Fitting a nanobody to an aromatic surface of Oceanotoga thioredoxin

A surface of tyrosine, phenylalanine and aliphatic side chains, bordered by charges, poses a double problem: a binder must shield the nonpolar groups from water without stranding the polar ones. Thioredoxin from Oceanotoga presents such a site where a helix near the end of its chain lies beside a strand. The binder is a nanobody of 116 residues. All structures and outcomes below come from a structural model, and are plausible predictions that no experiment has checked.

Target sequence: MNLKYFISENCGVCHAMEPKIKKIAEELKINFEVFEISKNKEISGQLLIFTVPVLILFNDNLEIKRWVRNFSMIELKKYLIDYKSYFI

Starting nanobody: EVQLVESGGGLVQAGGSLGLSCSASGLTNGFNVMGWYRQAPGKQREFVARISFNGRPKYADTVKGRFTISRDNAKNTVYLQMNSLKPEDTAVYYCSSLDLDFRKYWGQGTLVTVSS

Backbone model:
């Protein structure tokens, strides 16, 4: 399982949410990577990242779920716990 | 609408073998966990085995080494091979599917009877 988090430097919501997502990933032992879209145009284009923030859960290089813009940290954590319990 | 249809249930002698199958229709995609639960008379439904869409199986401790779960994603079908059957394996066996939104679907069940 790994999380890819797509941001821009001018996105205040992106920066406010990043430490919260990182804490959840660390607690659940999930790999977490941050991508600035202007510096990562190839992967951002391949994954069709048209707005920020976007968080994507991958399993074995398959996209499982994405969260776009404002999403709940409580719901995110619950989804990740449940996914790990039933699918891994 | 999601439908799960089990087949392969029947009467078998203790020490024998039986194979179950479950065909799924109406799934939005193949990214699911398929599995088997069983319910003996007067008991609660219990987990038997599950297999994720990438083929990773898990088993209840009571069936490990005797039962094998497998799936054919092209046919949306899950299989349960039951070997070294015991009278305590007698139950109605239910197919299940769990989607990526954690919605759970159930089949109608198939009766397995293991006689001594």
């Amino acid at each position: 399982m790994n999380l890819k988090y797509f941001i821009s430097e001018n996105c205040g919501v992106c920066h406010a949410m990043e430490p919260k997502i990182k804490k959840i990933a660390e607690e659940l032992k999930i790999n977490f990577e941050v991508f600035e879209i202007s510096k990562n145009k190839e992967i951002s284009g391949q994954l069709l990242i048209f707005t920020v923030p976007v968080l994507i859960l991958f399993n074995d290089n398959l996209e499982i779920k994405r969260w776009v813009r404002n999403f709940s940290m409580i719901e995110l954590k619950k989804y990740l716990i449940d996914y790990k319990s039933y699918f891994i | 609408e999601v439908q799960l249809v089990e087949s392969g249930g029947g009467l078998v002698q203790a020490g024998g073998s039986l194979g179950l199958s479950c065909s799924a229709s109406g799934l939005t995609n193949g990214f699911n966990v398929m599995g088997w639960y069983r319910q003996a008379p007067g008991k609660q439904r219990e987990f038997v085995a599950r297999i994720s869409f990438n083929g990773r199986p898990k088993y209840a401790d009571t069936v490990k080494g005797r039962f094998t779960i497998s799936r054919d994603n092209a046919k949306n079908t899950v299989y349960l091979q039951m070997n070294s059957l015991k009278p305590e394996d007698t139950a109605v066996y239910y197919c299940s599917s769990l989607d990526l939104d954690f919605r759970k679907y159930w089949g109608q069940g198939t009766l397995v009877t293991v006689s001594s």

Numbering is sequential along each chain and follows no antibody scheme. The target residues discussed run from Asn59 to the terminal Ile88, and all others belong to the binder. Initially, the binder's CDR1 and CDR2 reach the target's Phe87, while CDR3 lies along the helix from Tyr79 to Phe87. Each round mutates the incumbent, the leading design at that point, and is judged against it.

Round 1 makes Phe102→Ile in CDR3, where the ring lies against the target's Tyr79, Asp82, Tyr83, Tyr86 and Phe87. Predicted binding is essentially unchanged, and the incumbent stays. Isoleucine reaches only Tyr79 and Asp82, but the binder's Leu98 now meets Phe87 and its Arg50 hydrogen-bonds to the Tyr86 backbone, which may offset the loss.

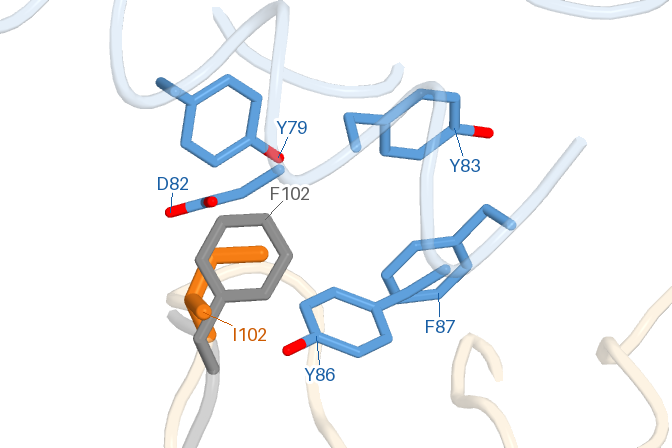
Phe102→Ile, with the old side chain in gray, the new one in orange and the target's Tyr79, Asp82, Tyr83, Tyr86 and Phe87 in blue. Throughout, dashed lines are the polar contacts of just the one model drawn; only those that persist from model to model count as bonds in the text.

Round 2 pairs Asn32→Pro, at a CDR1 residue that grazes Phe87, with Phe102→Asn at the same helix-facing ring. The variant is predicted to bind far more weakly, and the model cannot place it reliably. A polar amide probably suits the aromatic helix face less well than phenylalanine or isoleucine, though proline could also distort CDR1.

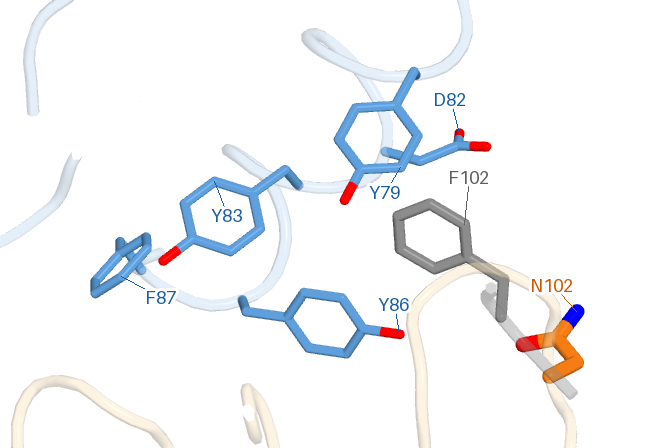
Phe102→Asn beside the target's Tyr79, Asp82, Tyr83, Tyr86 and Phe87.

In round 3, Arg56→Tyr replaces a CDR2 residue that brushes Ile88, and Leu98→Asn replaces a CDR3 residue resting on Tyr86. Much weaker binding is predicted, with no dependable arrangement of the complex. Losing the nonpolar cover on Tyr86 is a plausible cause, but the two mutations cannot be separated.

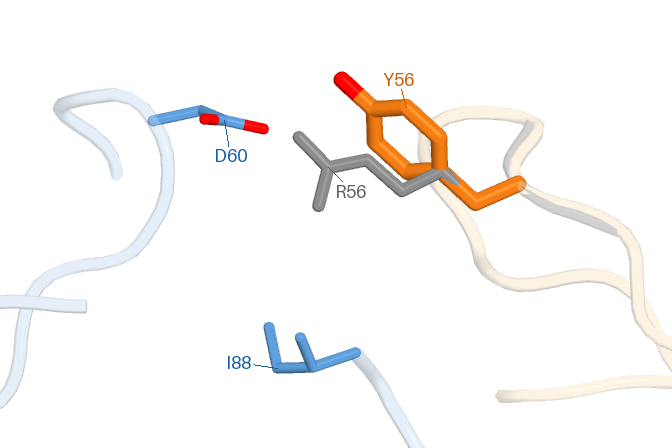
Arg56→Tyr near the target's Asp60 and Ile88, with the variant superimposed on the earlier design's pose.

Round 4 introduces Val33→Pro in CDR1, where valine contacts Phe87. This design is predicted to bind more tightly and becomes the incumbent. Proline touches Tyr86 as well as Phe87. Its compact ring often sits well against aromatic faces, and its restricted backbone may also steady the loop.

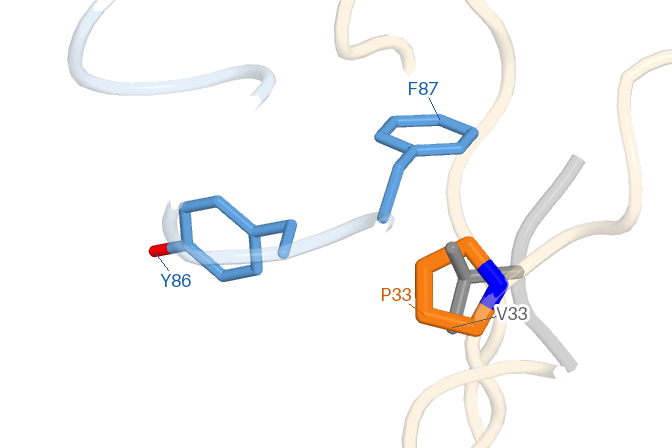
Val33→Pro next to the target's Tyr86 and Phe87.

Round 5 combines Pro33→Glu, at that contact with Tyr86 and Phe87, with Leu100→Ile. This CDR3 leucine meets Ile64, Tyr83 and Phe87, and its backbone hydrogen-bonds to Tyr79. The pair is predicted to bind more weakly and is set aside. Glu33 retains only Tyr86, and both Ile100 and the binder's Phe102 lose Tyr83. New contacts from the binder's Phe31 to Ile64 and Ser52 to Phe87 apparently do not repay the thinner coverage of the helix.

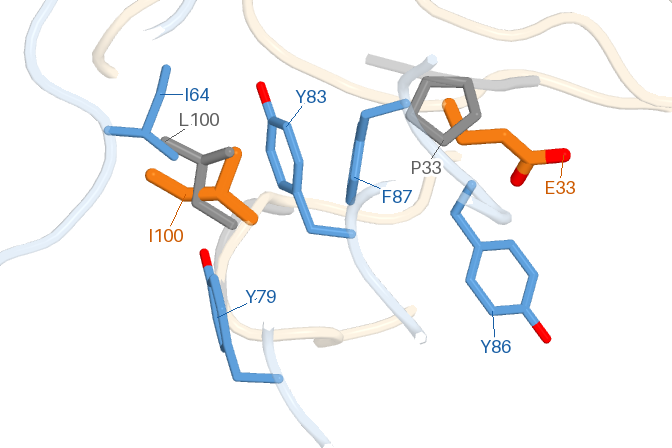
Leu100→Ile and Pro33→Glu among the target's Ile64, Tyr79, Tyr83, Tyr86 and Phe87.

Round 6 makes Phe53→Ile and Leu100→Phe. In the incumbent, Phe53 of CDR2 has no lasting contact with the target, while Leu100 still spans Ile64, Tyr83 and Phe87. The result is predicted to bind far more tightly, and both mutations join Pro33 in the new incumbent. Ile53 nestles against Phe87 and Ile88 and forms a backbone-to-backbone hydrogen bond with Phe87. Phe100 trades Tyr83 for Leu62 on the strand, keeping Ile64, Phe87 and the bond to Tyr79. Elsewhere in the binder, Thr28 gains Leu62, Ser52 gains Ile88 and Leu98 gains Phe87. The nanobody seems to grip both strand and chain end, although neither mutation can be credited alone.

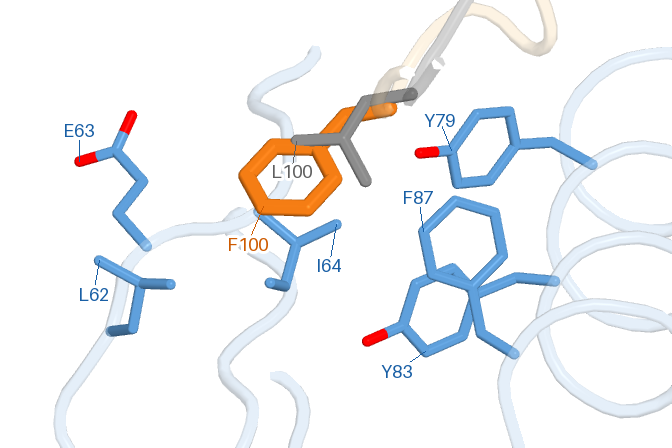
Leu100→Phe among the target's Leu62, Glu63, Ile64, Tyr79, Tyr83 and Phe87.

Round 7 tests Ser52→Asp in CDR2, where serine lies against Ile88 and hydrogen-bonds to its backbone. The prediction is of far weaker binding. Aspartate makes no stable contact, and although Phe102 gains Tyr86, the Thr28–Leu62 and Pro33–Tyr86 contacts vanish along with the Ile53 backbone bond. An aspartate side chain cannot donate a hydrogen bond as serine does, and it may be repelled by the carboxylate that ends the modelled target chain.

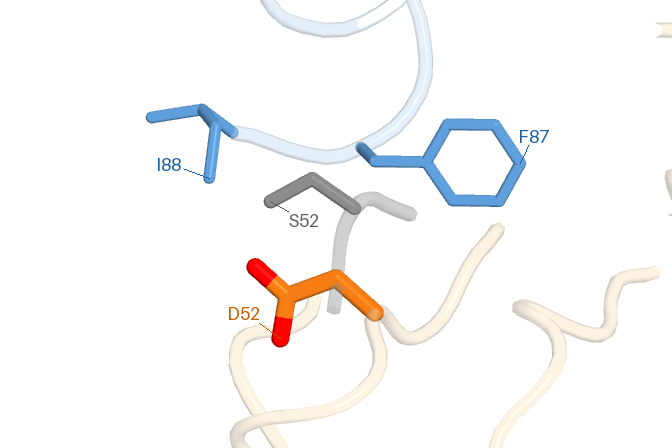
Ser52→Asp near the target's Phe87 and Ile88.

Round 8 joins Pro33→Arg, facing Tyr86 and Phe87, to Phe102→Tyr, whose original ring now touches Tyr79, Asp82, Tyr83 and Phe87. This variant is predicted to bind much more weakly, and its position on the target is uncertain. A long, charged arginine in place of proline is the more drastic change, though the added hydroxyl at 102 may contribute.

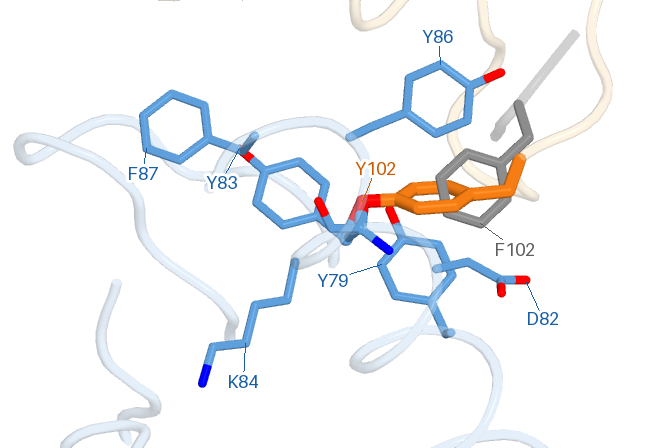
Phe102→Tyr beside the target's Tyr79, Asp82, Tyr83, Lys84, Tyr86 and Phe87.

Round 9 makes Arg56→Val, at a residue that in the incumbent hydrogen-bonds to the Ile88 backbone. The variant is predicted to bind about as tightly as before and is not adopted. Valine only skims Ile88, suggesting that the arginine's bond adds little, perhaps because water competes for it.

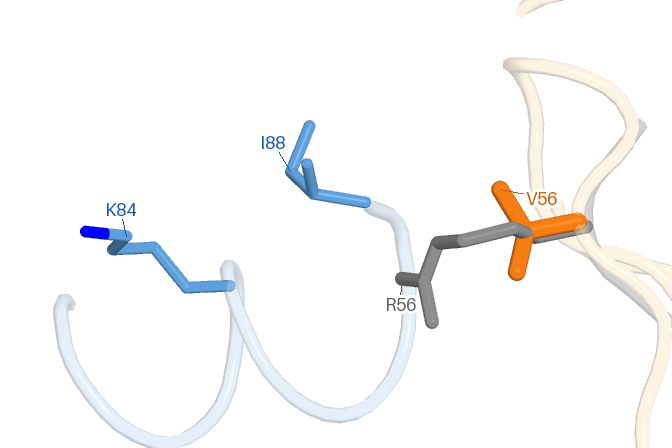
Arg56→Val near the target's Lys84 and Ile88.

In round 10, Pro33→Ile alters the contact with Tyr86 and Phe87, and Phe100→Lys replaces the ring that bridges Leu62, Ile64 and Phe87. Together they are predicted to bind far more weakly, and no trustworthy complex emerges. Burying a lysine charge among nonpolar side chains is likely to be costly, and isoleucine may also crowd position 33.

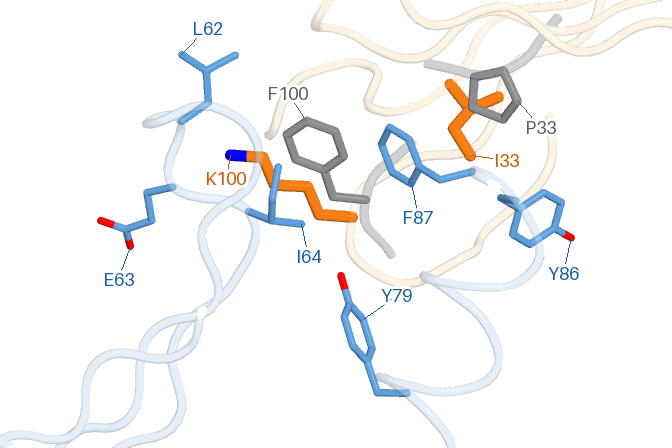
Phe100→Lys and Pro33→Ile with the target's Leu62, Glu63, Ile64, Tyr79, Tyr86 and Phe87.

Round 11 changes only the proline facing Tyr86 and Phe87, with Pro33→Leu. The nanobody is predicted to bind much more weakly, and the model finds no convincing placement for it. Since leucine is nonpolar too, hydrophobicity is evidently insufficient here. The position probably rewards proline's compact shape, its backbone constraint, or both.

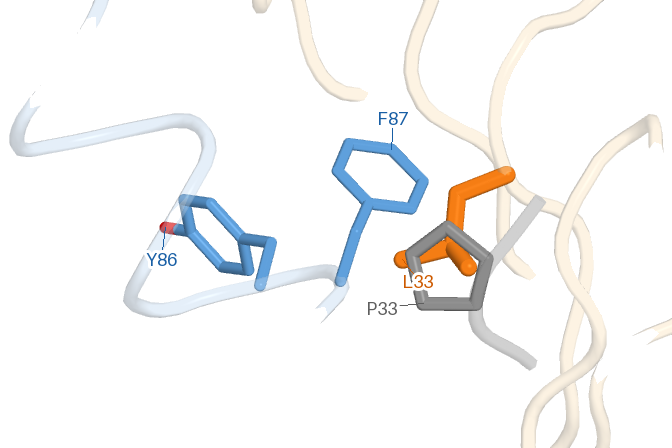
Pro33→Leu next to the target's Tyr86 and Phe87.

Round 12 couples Asn54→Lys, at a CDR2 residue in glancing contact with Phe87 and Ile88, to Asp101→Pro, at a CDR3 residue that forms a salt bridge with Lys65. Predicted binding is far weaker, and the binding geometry is unresolved. Proline cannot make the salt bridge and may bend the backbone between Phe100 and Phe102, while the lysine's share is unknown.

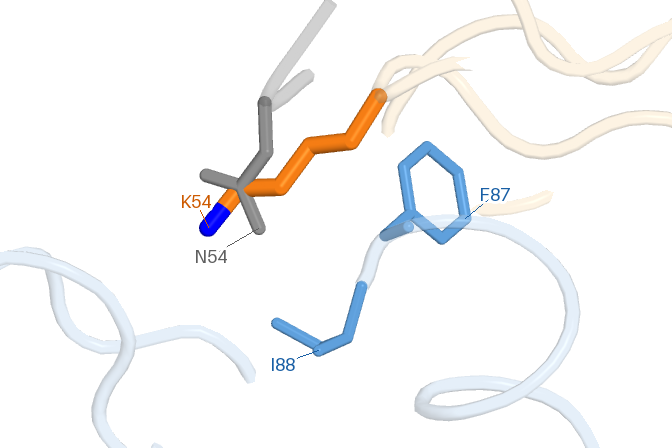
Asn54→Lys near the target's Phe87 and Ile88.

Round 13 lengthens a CDR3 side chain that only grazes Phe87, with Asp99→Glu. The variant is predicted to bind more weakly. Glutamate is just as marginal a contact, but the Asp101–Lys65 salt bridge and the Thr28–Leu62 contact disappear as Phe102 gains Tyr86. The effect thus appears indirect, possibly through a shift in the loop.

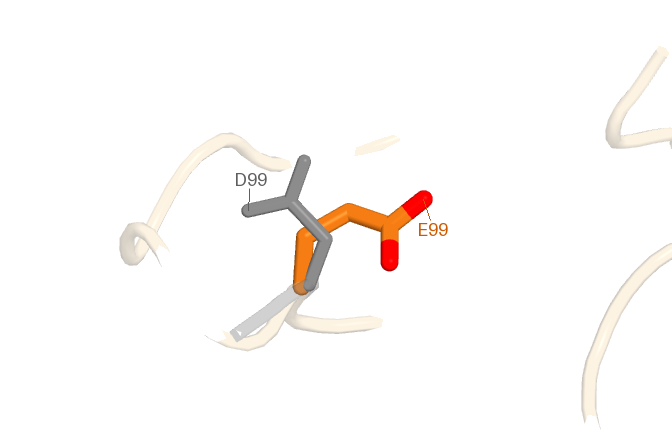
Asp99→Glu, with no target residue close enough to be drawn.

Round 14 makes Asp101→Ile alone, at the partner of the target's Lys65. Weaker binding is predicted, and the incumbent stands. Isoleucine finds no persistent contact with the target. With no second mutation involved, this supports the inference that the charge pair contributes to the interface.

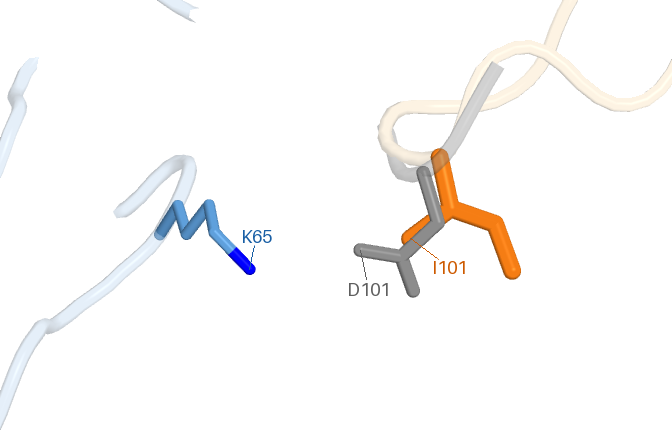
Asp101→Ile near the target's Lys65.

Round 15 applies Pro33→Ala and Leu98→Phe to residues that both lie against Tyr86 and Phe87. The double mutant is predicted to bind far more weakly and cannot be placed with any assurance. Alanine gives up proline's ring and rigidity, while phenylalanine may be too bulky for the space leucine fills, and either could be responsible.

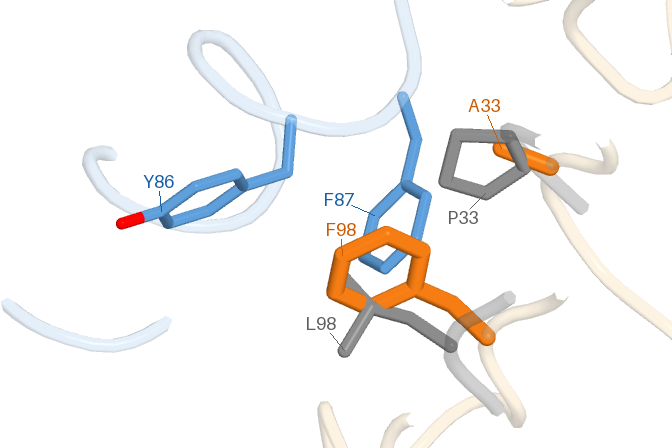
Leu98→Phe and Pro33→Ala beside the target's Tyr86 and Phe87.

Round 16 combines Ile53→Val, at the residue holding Phe87 and Ile88, with Asp99→Trp, at the slight contact with Phe87. Binding is predicted to be much weaker. Valine preserves the isoleucine's contacts and backbone bond, and tryptophan scarcely reaches Phe87. As with Glu99, the Asp101–Lys65 salt bridge is lost and Phe102 gains Tyr86. This hints that Asp99 helps shape CDR3, although the contacts do not explain so large a decline.

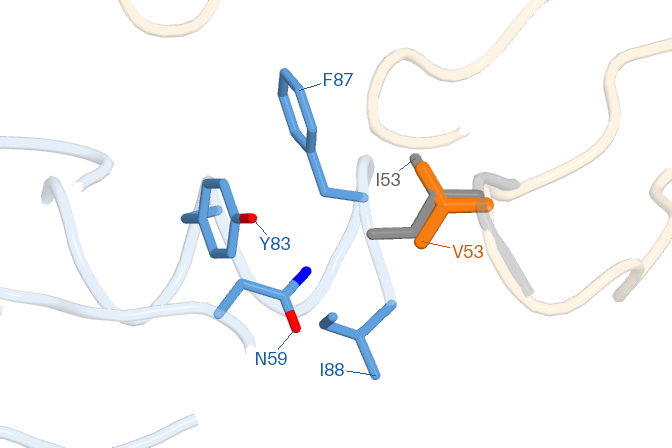
Ile53→Val with the target's Asn59, Tyr83, Phe87 and Ile88.

Round 17 enlarges a CDR1 ring that rests on Leu62, with Phe31→Trp. No appreciable change in binding is predicted, so the incumbent remains. Tryptophan keeps Leu62 and extends to Asn59 and Asp60, polar residues that probably offer little reward for extra nonpolar surface.

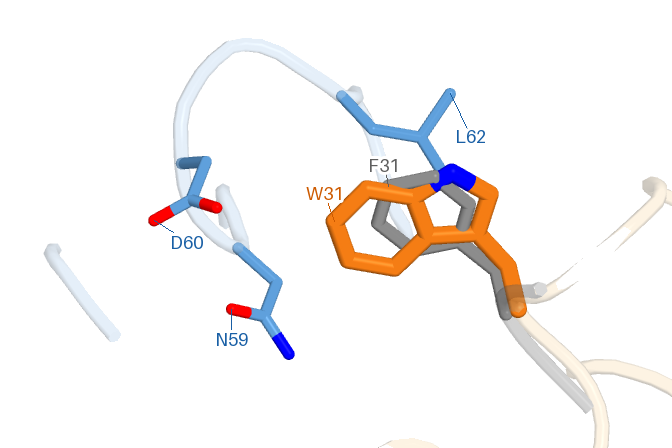
Phe31→Trp beside the target's Asn59, Asp60 and Leu62.

The best design overall is that of round 6, carrying Val33→Pro, Phe53→Ile and Leu100→Phe. It is predicted to bind far more tightly than the starting nanobody, and its interface is modelled with confidence.

Final nanobody: EVQLVESGGGLVQAGGSLGLSCSASGLTNGFNPMGWYRQAPGKQREFVARISINGRPKYADTVKGRFTISRDNAKNTVYLQMNSLKPEDTAVYYCSSLDFDFRKYWGQGTLVTVSS

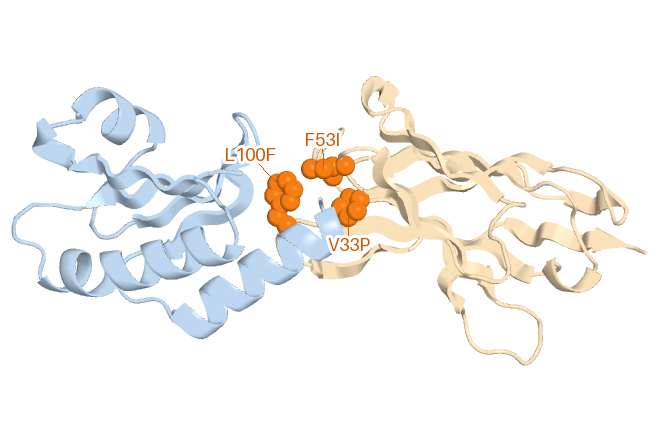
The whole final complex, with the target in pale blue, the binder in pale orange and the side chains that differ from the start as orange spheres.

The predictions favor a binder that surrounds the target's Phe87 with well-fitted nonpolar side chains. Proline at 33 and leucine at 98 cover Tyr86 and Phe87, isoleucine at 53 holds Phe87 and Ile88, and phenylalanine at 100 links Phe87 to Leu62 and Ile64, although the gains at 53 and 100 are seen only together. The favored polar contacts are a serine at 52 bonded to the Ile88 backbone, an aspartate at 101 paired with Lys65, and backbone bonds from 53 to Phe87 and from 100 to Tyr79. Aspartate is also preferred at 99, apparently for the shape of the loop. There is more latitude at 31, which accepts either phenylalanine or tryptophan against Leu62, at 56, which accepts valine, and at 102, where isoleucine matches phenylalanine in the starting design.

The predictions argue most directly against a negative charge at 52, leucine in place of Pro33, a longer acid at 99 and removal of the charge facing Lys65. Less certainly, since the evidence comes from paired mutations, they also discourage polar or charged side chains at 33, 98, 100 and 102, where the binder meets the target's aromatic rings.